How can a protein grip a surface that mixes oily side chains with charged ones? It must cover the greasy parts without leaving buried polar groups short of partners. That is the problem posed by this site on TusB, a sulfurtransferase complex subunit from Zhongshania, where helices, strands and loops meet. Our binder is a nanobody, numbered sequentially rather than by an antibody scheme.

The target sequence is MRLHILNSPESLSRCQSLLVETDSLIFIEDAAVLACRQLSGVNADISLYALDDDLKRRGIIAASNVNAVTMEEFVDLCAEHSQCLSW

The starting nanobody is QVKLQESGGGLVQPGGSLRLSCASSVPVSSFFFMGWYRQAPGKQRELVAGILSGGSTSYADSVKGRFTISRDDAKNTVFLQMNSLTTEDTAVYYCNAVGFVGDRLSQYWGQGTQVTVSS

Structure prediction before any mutation:
């Protein structure tokens, strides 16, 4: 299982063609804006996360299918995946 | 090999301040994440403060408003400014860095520095 770490809104277009249904995405920093969007072309089986501090800092309410996580949980997610990719 | 070296721990009275430093043998800008964890006797290690490569910071609720993490790329150092200390802040504080080696994520830990808050 792979965790894709997106730090900007443009990060999704750079990784989207590589996504498989067992992958996860996490939105951090400026990519937090993606947490309230409908993500066309992203398989519904892909797990979605967002860093809660980045959501709160930006006043974003994440969509119900996006799991808000603390920074400690984010570090744990990185350790639990067999591979992490930053975009 | 990456080495992290903490300094700045010690004994301080309640209400006092300390500044912890974590010097890195490689540029701190090469890490995706750097943070400070602490572990008190009989407790699990917990994240106290973290900073991402883009500058976003996060803090444990118990330290918000009292602690500040910062990064100085020119000195290859991450700092933790700790103000308004209480006896509940007594712990060994560990520096942590997370970076990529190729497509693999690797973690690095310092040896820890003792912080003791006591009158």
């Amino acid at each position: 299982m792979r965790l894709h770490i997106l730090n900007s809104p443009e990060s999704l277009s750079r990784c989207q063609s590589l996504l498989v249904e067992t992958d996860s995405l996490i939105f951090i920093e400026d990519a937090a804006v993606l947490a309230c969007r409908q993500l066309s072309g992203v398989n519904a089986d892909i797990s979605l996360y967002a860093l809660d501090d980045d959501l709160k800092r930006r006043g974003i309410i994440a969509a119900s299918n996006v799991n808000a996580v603390t920074m400690e949980e984010f570090v744990d997610l990185c350790a639990e995946h067999s591979q992490c990719l930053s975009w | 090999q990456v080495k992290l070296q903490e300094s700045g721990g010690g004994l301080v009275q309640p209400g006092g301040s300390l500044r912890l430093s974590c010097a890195s043998s490689v540029p701190v800008s090469s890490f995706f994440f750097m943070g400070w964890y602490r572990q008190a006797p009989g407790k699990q290690r917990e994240l106290v403060a973290g900073i991402l490569s883009g500058g976003s910071t996060s803090y444990a609720d118990s330290v918000k408003g009292r602690f500040t993490i910062s990064r100085d790329d020119a000195k290859n150092t991450v700092f933790l400014q700790m103000n308004s200390l209480t006896t509940e802040d007594t712990a060994v504080y560990y520096c942590n860095a997370v970076g990529f080696v190729g497509d693999r994520l690797s973690q690095y830990w310092g040896q820890g520095t003792q912080v003791t808050v006591s009158s």

Every structure and binding outcome here is computed, with no measured affinity behind it. Each mutant is built on the best design so far, the incumbent, and compared with it. All swaps are in the binder.

## Positions 52, 54 and 100

What happens with Leu52 to Val, Gly54 to Ser and Phe100 to Ser together? In CDR2, Leu52 rests on the target's Ile28, Met71 and Phe74, and the Gly54 backbone hydrogen-bonds to its Glu29. In CDR3, Phe100 covers the target's Cys84 and Ser86. The mutant is expected to be a weaker binder and is dropped. It has no reliably modelled placement, so lost hydrophobic surface is only a guess, and no single swap can be blamed.

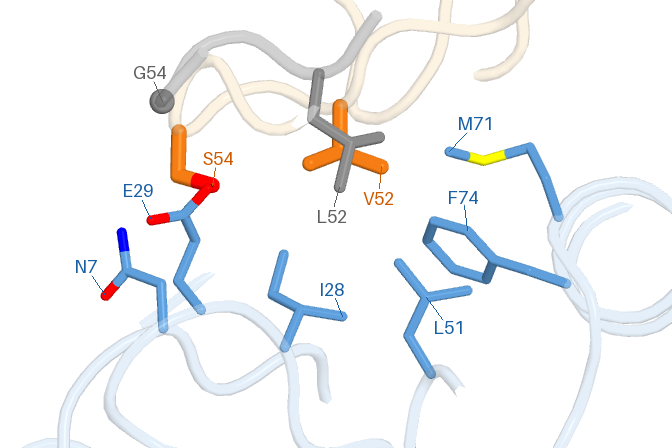
Leu52 to Val and Gly54 to Ser near Ile28, Glu29, Met71 and Phe74, with old side chains gray, new ones orange and target residues blue. These views use one predicted model apiece and draw its polar contacts as dashes; the discussion ignores those that don't recur across predictions.

## Position 107

What about Gln107 to Phe, in CDR3, where glutamine grazes the target's Val75 and Ala79? The mutant comes out ahead in the prediction and becomes the incumbent. The ring lies against the target's Cys78 and Ala79, a nonpolar stretch of helix that probably suits it better than an amide.

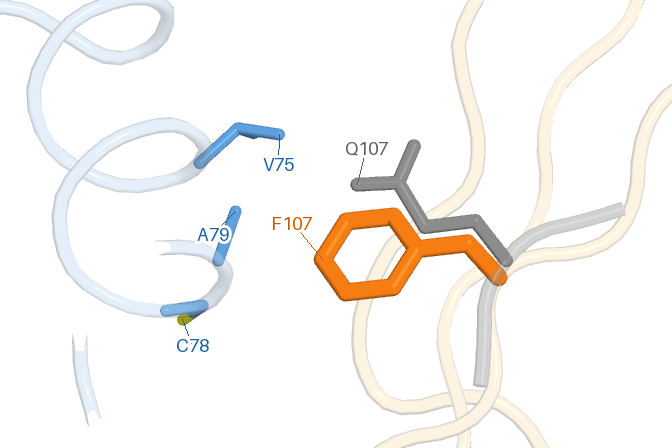
Gln107 to Phe beside Val75, Cys78 and Ala79.

## Position 58

Ser58, in CDR2, hydrogen-bonds to the target's Asp53 and touches its Met71. How does Ser58 to Gly fare? We get a far stronger predicted binder, and keep it. Glycine hardly reaches either residue, but Phe107 now also meets the target's Val75. Removing the side chain may let the surfaces settle together, outweighing the lost hydrogen bond.

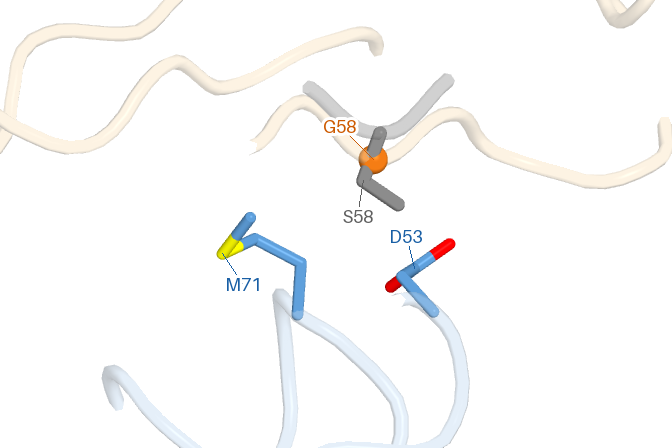
Ser58 to Gly beside Asp53 and Met71.

## Positions 32, 33 and 104

Can we call Phe32 to Tyr, Phe33 to Leu and Arg104 to Glu in combination? In CDR1, Phe32 contacts the target's Ile5, Ile28 and Phe74, and Phe33 its Met71 and Val75. Arg104, in CDR3, skims its Ser82 and Cys84.

The prediction puts this mutant far behind, and the incumbent stays. Tyr32 loses Ile28, Leu33 trades Met71 for Phe74, and Glu104 has no lasting contact. Backbone hydrogen bonds from the binder's Leu47 and Asp103 to the target's Glu72 and Cys84 also vanish. This mutant cannot apportion the damage.

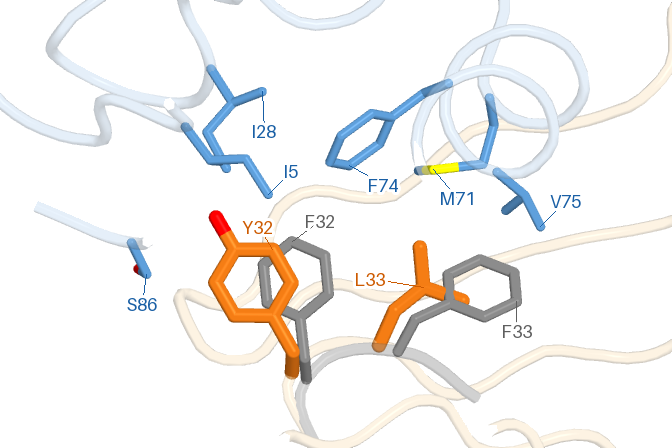
Phe32 to Tyr and Phe33 to Leu among Ile5, Ile28, Met71, Phe74 and Val75.

## Position 32

And Phe32 to Tyr alone, adding one hydroxyl to the ring that meets the target's Ile5, Ile28 and Phe74? This is expected to be a much weaker binder and is discarded. Tyrosine keeps only Ile5 and Phe74. Its hydroxyl probably fits poorly in these oily surroundings, and this swap could account for much of the preceding loss.

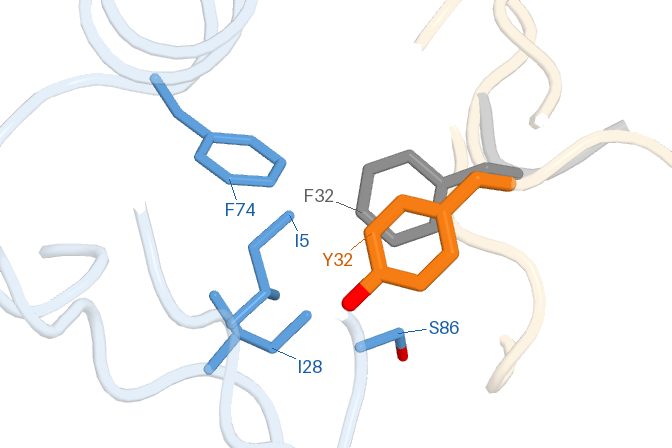
Phe32 to Tyr beside Ile5, Ile28 and Phe74.

## Position 107

Phe107 spans the target's Val75, Cys78 and Ala79. What does Phe107 to Met do? It comes out behind in the prediction, so phenylalanine stays. Methionine merely brushes Val75, while the binder's Phe100 and Leu105 lose the target's Ser86 and Cys84, respectively. A broad, rigid ring seems to cover this helix better than a flexible chain.

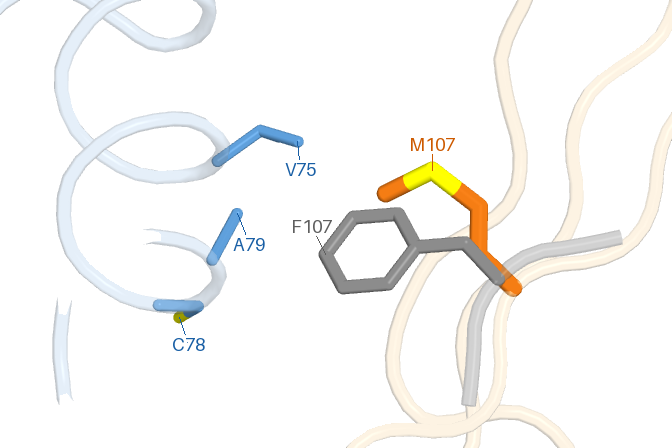
Phe107 to Met beside Val75, Cys78 and Ala79.

## Position 105

Where does Leu105 to Ala land, given that this CDR3 leucine touches the target's Cys78 and Cys84? It lands ahead in the prediction and takes over as incumbent. Alanine retains only Cys78, and the binder's Phe100 loses the target's Ser86. The lost contacts do not explain a gain, though a smaller residue may ease crowding.

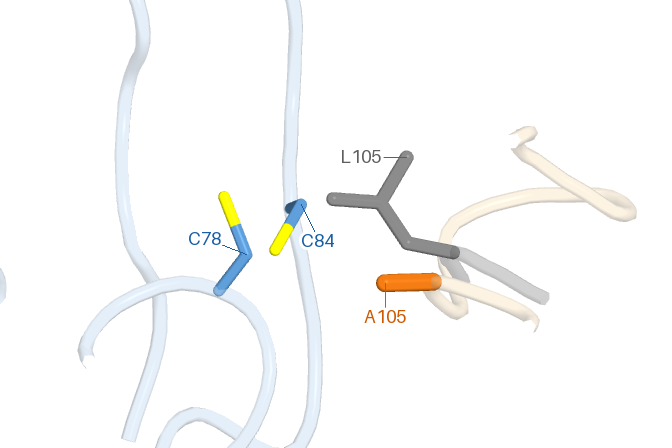
Leu105 to Ala beside Cys78 and Cys84.

## Position 104

Does charge matter in Arg104 to Gln, where arginine now only skims the target's Ser82? The prediction is about level, and arginine remains. Glutamine makes the same glancing contact, suggesting that the positive charge contributes little.

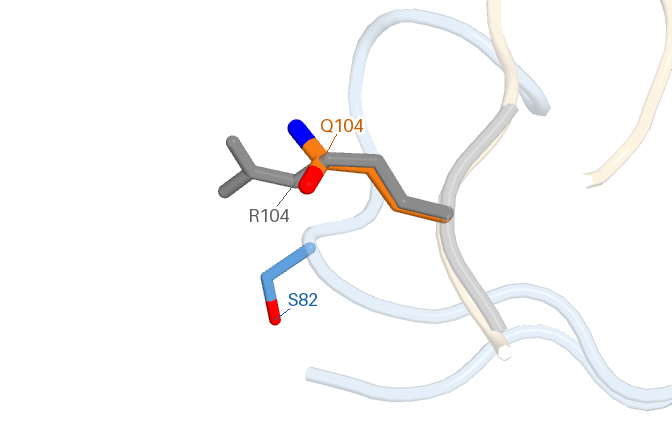
Arg104 to Gln near Ser82.

## Position 58

Gly58 scarcely touches the target's Asp53 and Met71. What follows from Gly58 to Phe? The mutant falls far behind in the prediction and is set aside. The ring contacts both residues, but the binder's Leu52 loses the target's Phe74. Bulk here probably wedges the surfaces apart.

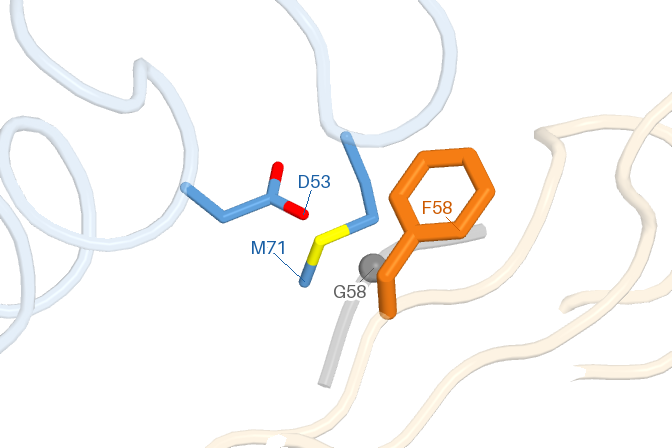
Gly58 to Phe beside Asp53 and Met71.

## Positions 32, 100 and 102

What should we expect from Phe32 to Leu, Phe100 to Leu and Gly102 to Asn? Phe32 meets the target's Ile5, Ile28 and Phe74, Phe100 its Cys84, and Gly102, in CDR3, nothing consistently.

This mutant is expected to be a stronger binder, and all three swaps carry forward. Leu32 keeps Ile5 and Phe74, Leu100 shifts to Ser86, and Asn102 stays free. The binder's Leu52 gains packing on the target's Ile28 and Glu29, and its Ser56 hydrogen-bonds to Glu29, although its Asp103 lets go of the target's Gln83. Smaller hydrophobes may let CDR2 seat better, but no swap earns individual credit.

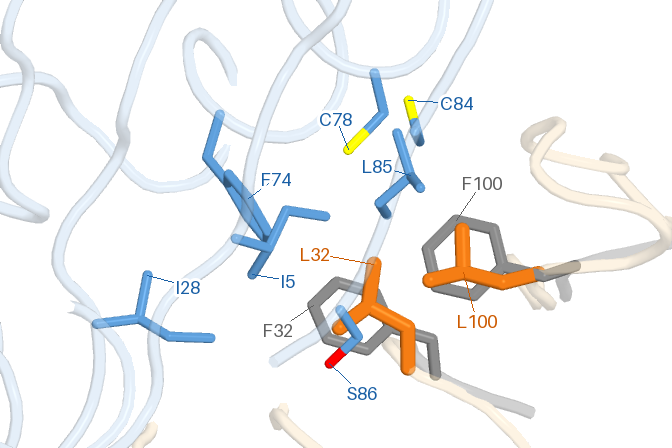
Phe32 to Leu and Phe100 to Leu near Ile5, Ile28, Phe74, Cys84 and Ser86.

## Position 58

How about Gly58 to Ala, adding one methyl where glycine grazes the target's Asp53 and Met71? Predicted binding is weaker, so glycine stays. Alanine presses on both, and the binder's Gly55 gains a backbone hydrogen bond to the target's Glu29. Since serine, phenylalanine and alanine all trail glycine, space here appears very tight.

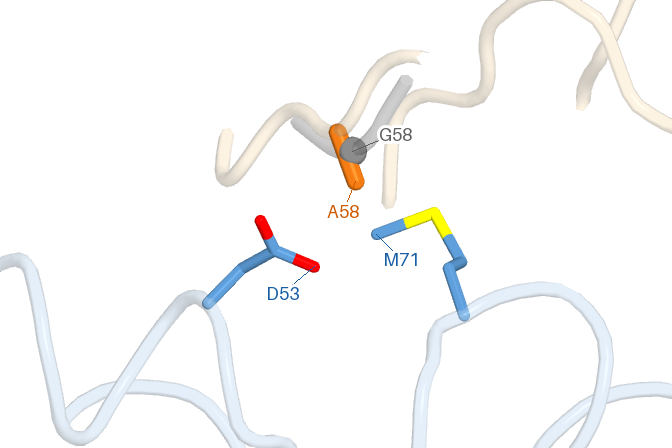
Gly58 to Ala beside Asp53 and Met71.

## Position 105

Ala105 sits against the target's Cys78. What does Ala105 to Phe bring? It brings a far weaker predicted binder, which is dropped. The ring contacts the target's Cys84 instead, and the binder's Asp103 comes off its Leu85. A large side chain may push CDR3 out of position along that strand.

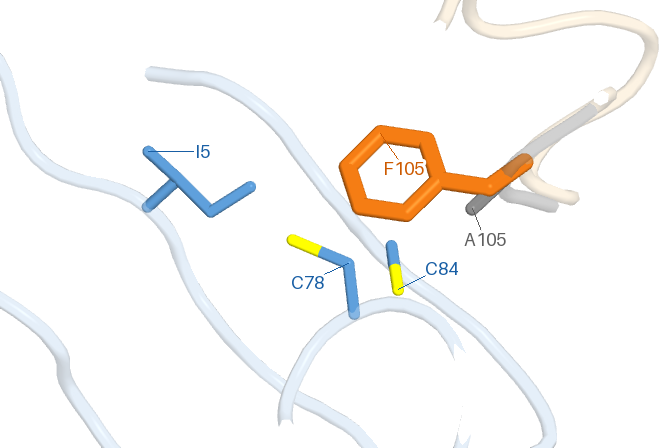
Ala105 to Phe near Ile5, Cys78 and Cys84.

## Position 52

What of Leu52 to Arg, where leucine touches the target's Ile28, Glu29, Met71 and Phe74? The mutant comes out far behind in the prediction, and leucine is retained. No trustworthy arrangement of the complex emerges. Despite the nearby glutamate, forcing a long, charged side chain among three hydrophobic residues is probably costly.

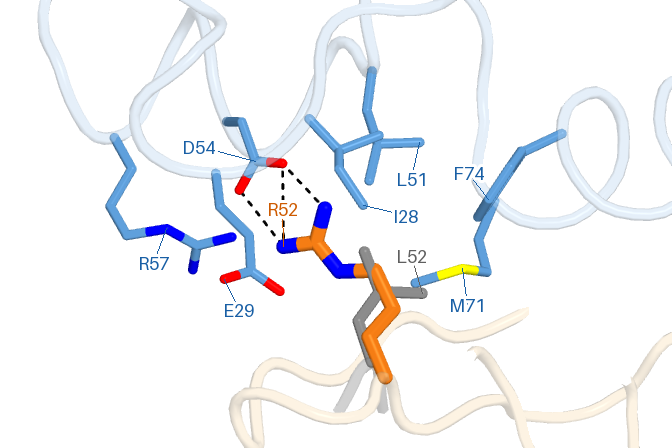
Leu52 to Arg near Ile28, Glu29, Met71 and Phe74.

## Position 30

Ser30, in CDR1, has no persistent target contact. Does Ser30 to Ile alter anything? Predicted binding is essentially unchanged, and the incumbent stands. Isoleucine finds no partner either, so its added hydrophobic surface presumably goes unused.

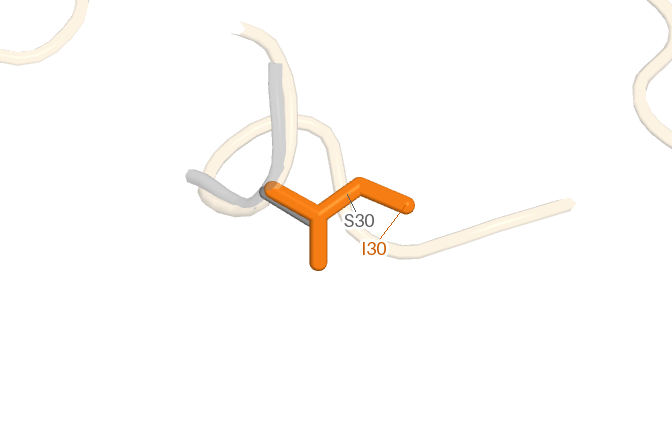
Ser30 to Ile, with no target residue close enough to draw.

## Position 50

And Gly50 to Val, in CDR2, where glycine brushes the target's Met71? We expect a much weaker binder, so glycine remains. Valine packs against Met71, but the binder's Phe33 moves from Met71 to the target's Phe74, Leu32 loses Phe74, and Ser56 loses its bond to Glu29. Despite some new contacts elsewhere, the branched side chain seems to displace well-fitted neighbours.

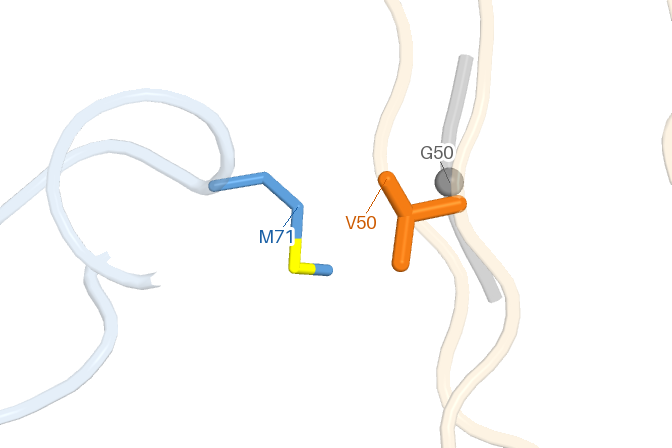
Gly50 to Val beside Met71.

## Position 55

Gly55, in CDR2, just reaches the target's Glu29. What comes of Gly55 to Arg? The prediction is a near tie, and the swap is not kept. Arginine also only grazes Glu29, so the opposite charges apparently form no useful pair.

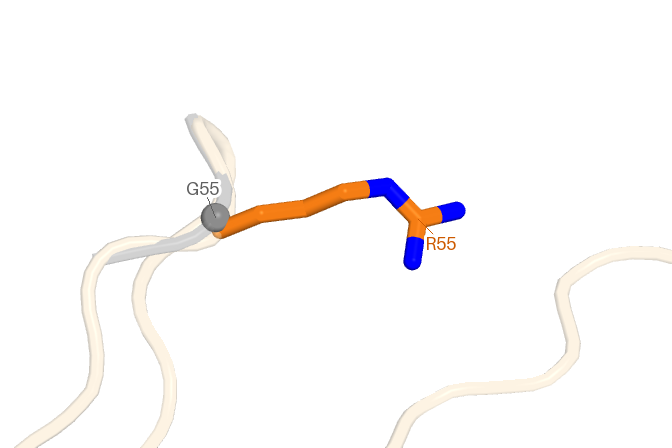
Gly55 to Arg, with no target residue close enough to draw.

## Position 57

How does Thr57 to Phe compare, when this CDR2 residue hydrogen-bonds through its backbone to the target's Arg57? It comes out about even in the prediction, leaving threonine in place. The bond survives and the ring rests on the arginine, while the binder's Leu52 loses the target's Glu29. The backbone probably matters more here than the side chain.

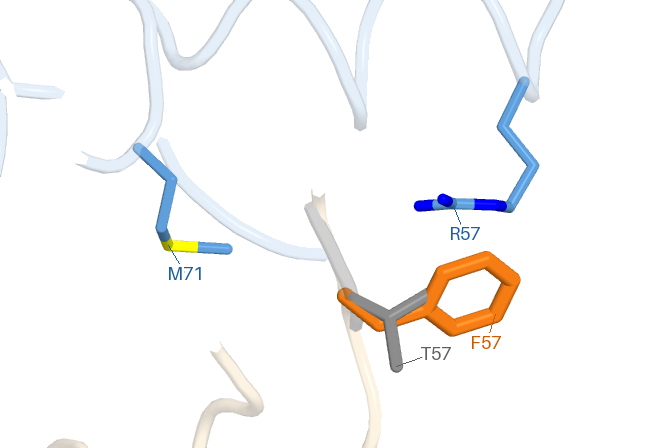
Thr57 to Phe near the target's Arg57 and Met71.

## Position 98

Val98, in CDR3, lightly touches the target's Val75. What is the effect of Val98 to Met? Expected binding hardly moves, and valine stays. Methionine reaches the target's Cys78 and the binder's Leu100 gains Cys84, but its Phe107 loses Cys78 and Leu32 loses Phe74. The gains and losses may simply cancel.

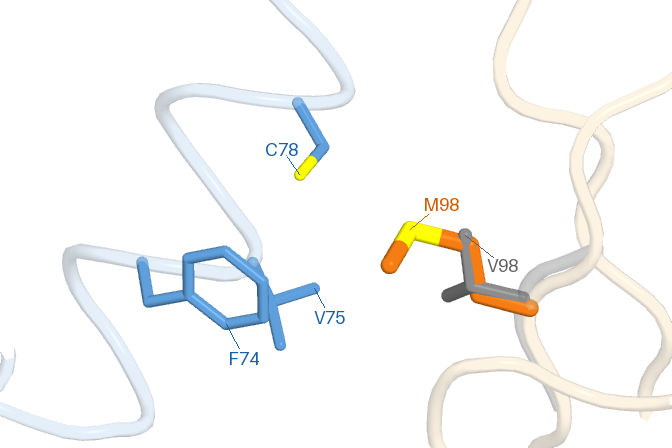
Val98 to Met near Phe74, Val75 and Cys78.

## Position 105

What happens with Ala105 to Leu, restoring the starting residue where alanine touches the target's Cys78? The prediction places it far behind, and alanine is kept. Leucine meets both Cys78 and Cys84, and the binder's Leu100 and Asp103 regain the target's Cys84 and Gln83, respectively. Yet Leu32 loses Phe74 and Phe107 loses Cys78. As with phenylalanine, bulk here seems to disturb packing elsewhere.

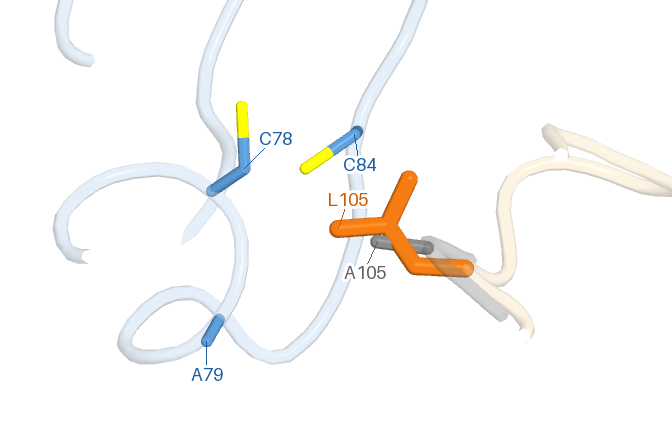
Ala105 to Leu near Cys78, Ala79 and Cys84.

## What this target asks of a binder

The best design carries Leu32, Gly58, Leu100, Asn102, Ala105 and Phe107. It is expected to be a far stronger binder than the start, and its interface is modelled with confidence.

Its sequence is QVKLQESGGGLVQPGGSLRLSCASSVPVSSFLFMGWYRQAPGKQRELVAGILSGGSTGYADSVKGRFTISRDDAKNTVFLQMNSLTTEDTAVYYCNAVGLVNDRASFYWGQGTQVTVSS

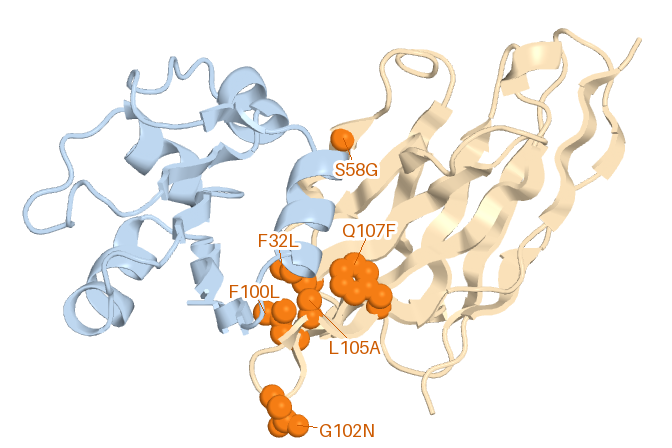
The final complex, with the target pale blue, the binder pale orange and side chains that differ from the start as orange spheres.

The predictions favor nonpolar side chains over the target's hydrophobic centre: Leu32 on Ile5 and Phe74, Phe33 on Met71 and Val75, framework Leu47 on Met71, and Leu52 on Ile28, Met71 and Phe74. They favor an aromatic ring at binder position 107, across the target's Val75, Cys78 and Ala79.

Around this centre, the binder's Ser56 hydrogen-bonds to the target's Glu29 and Asp54, and the backbones of Thr57 and Asp103 bond to its Arg57 and Cys84. The binder's Leu100 rests on the target's Ser86. The swaps tried singly at 30, 55, 57, 98 and 104 make little predicted difference.

The predictions also favor leaving room, with glycine at binder positions 50 and 58 and alanine at 105. They argue against larger residues there, tyrosine at 32 and arginine at 52. On this surface, an added contact appears to help only when its neighbours can stay well seated.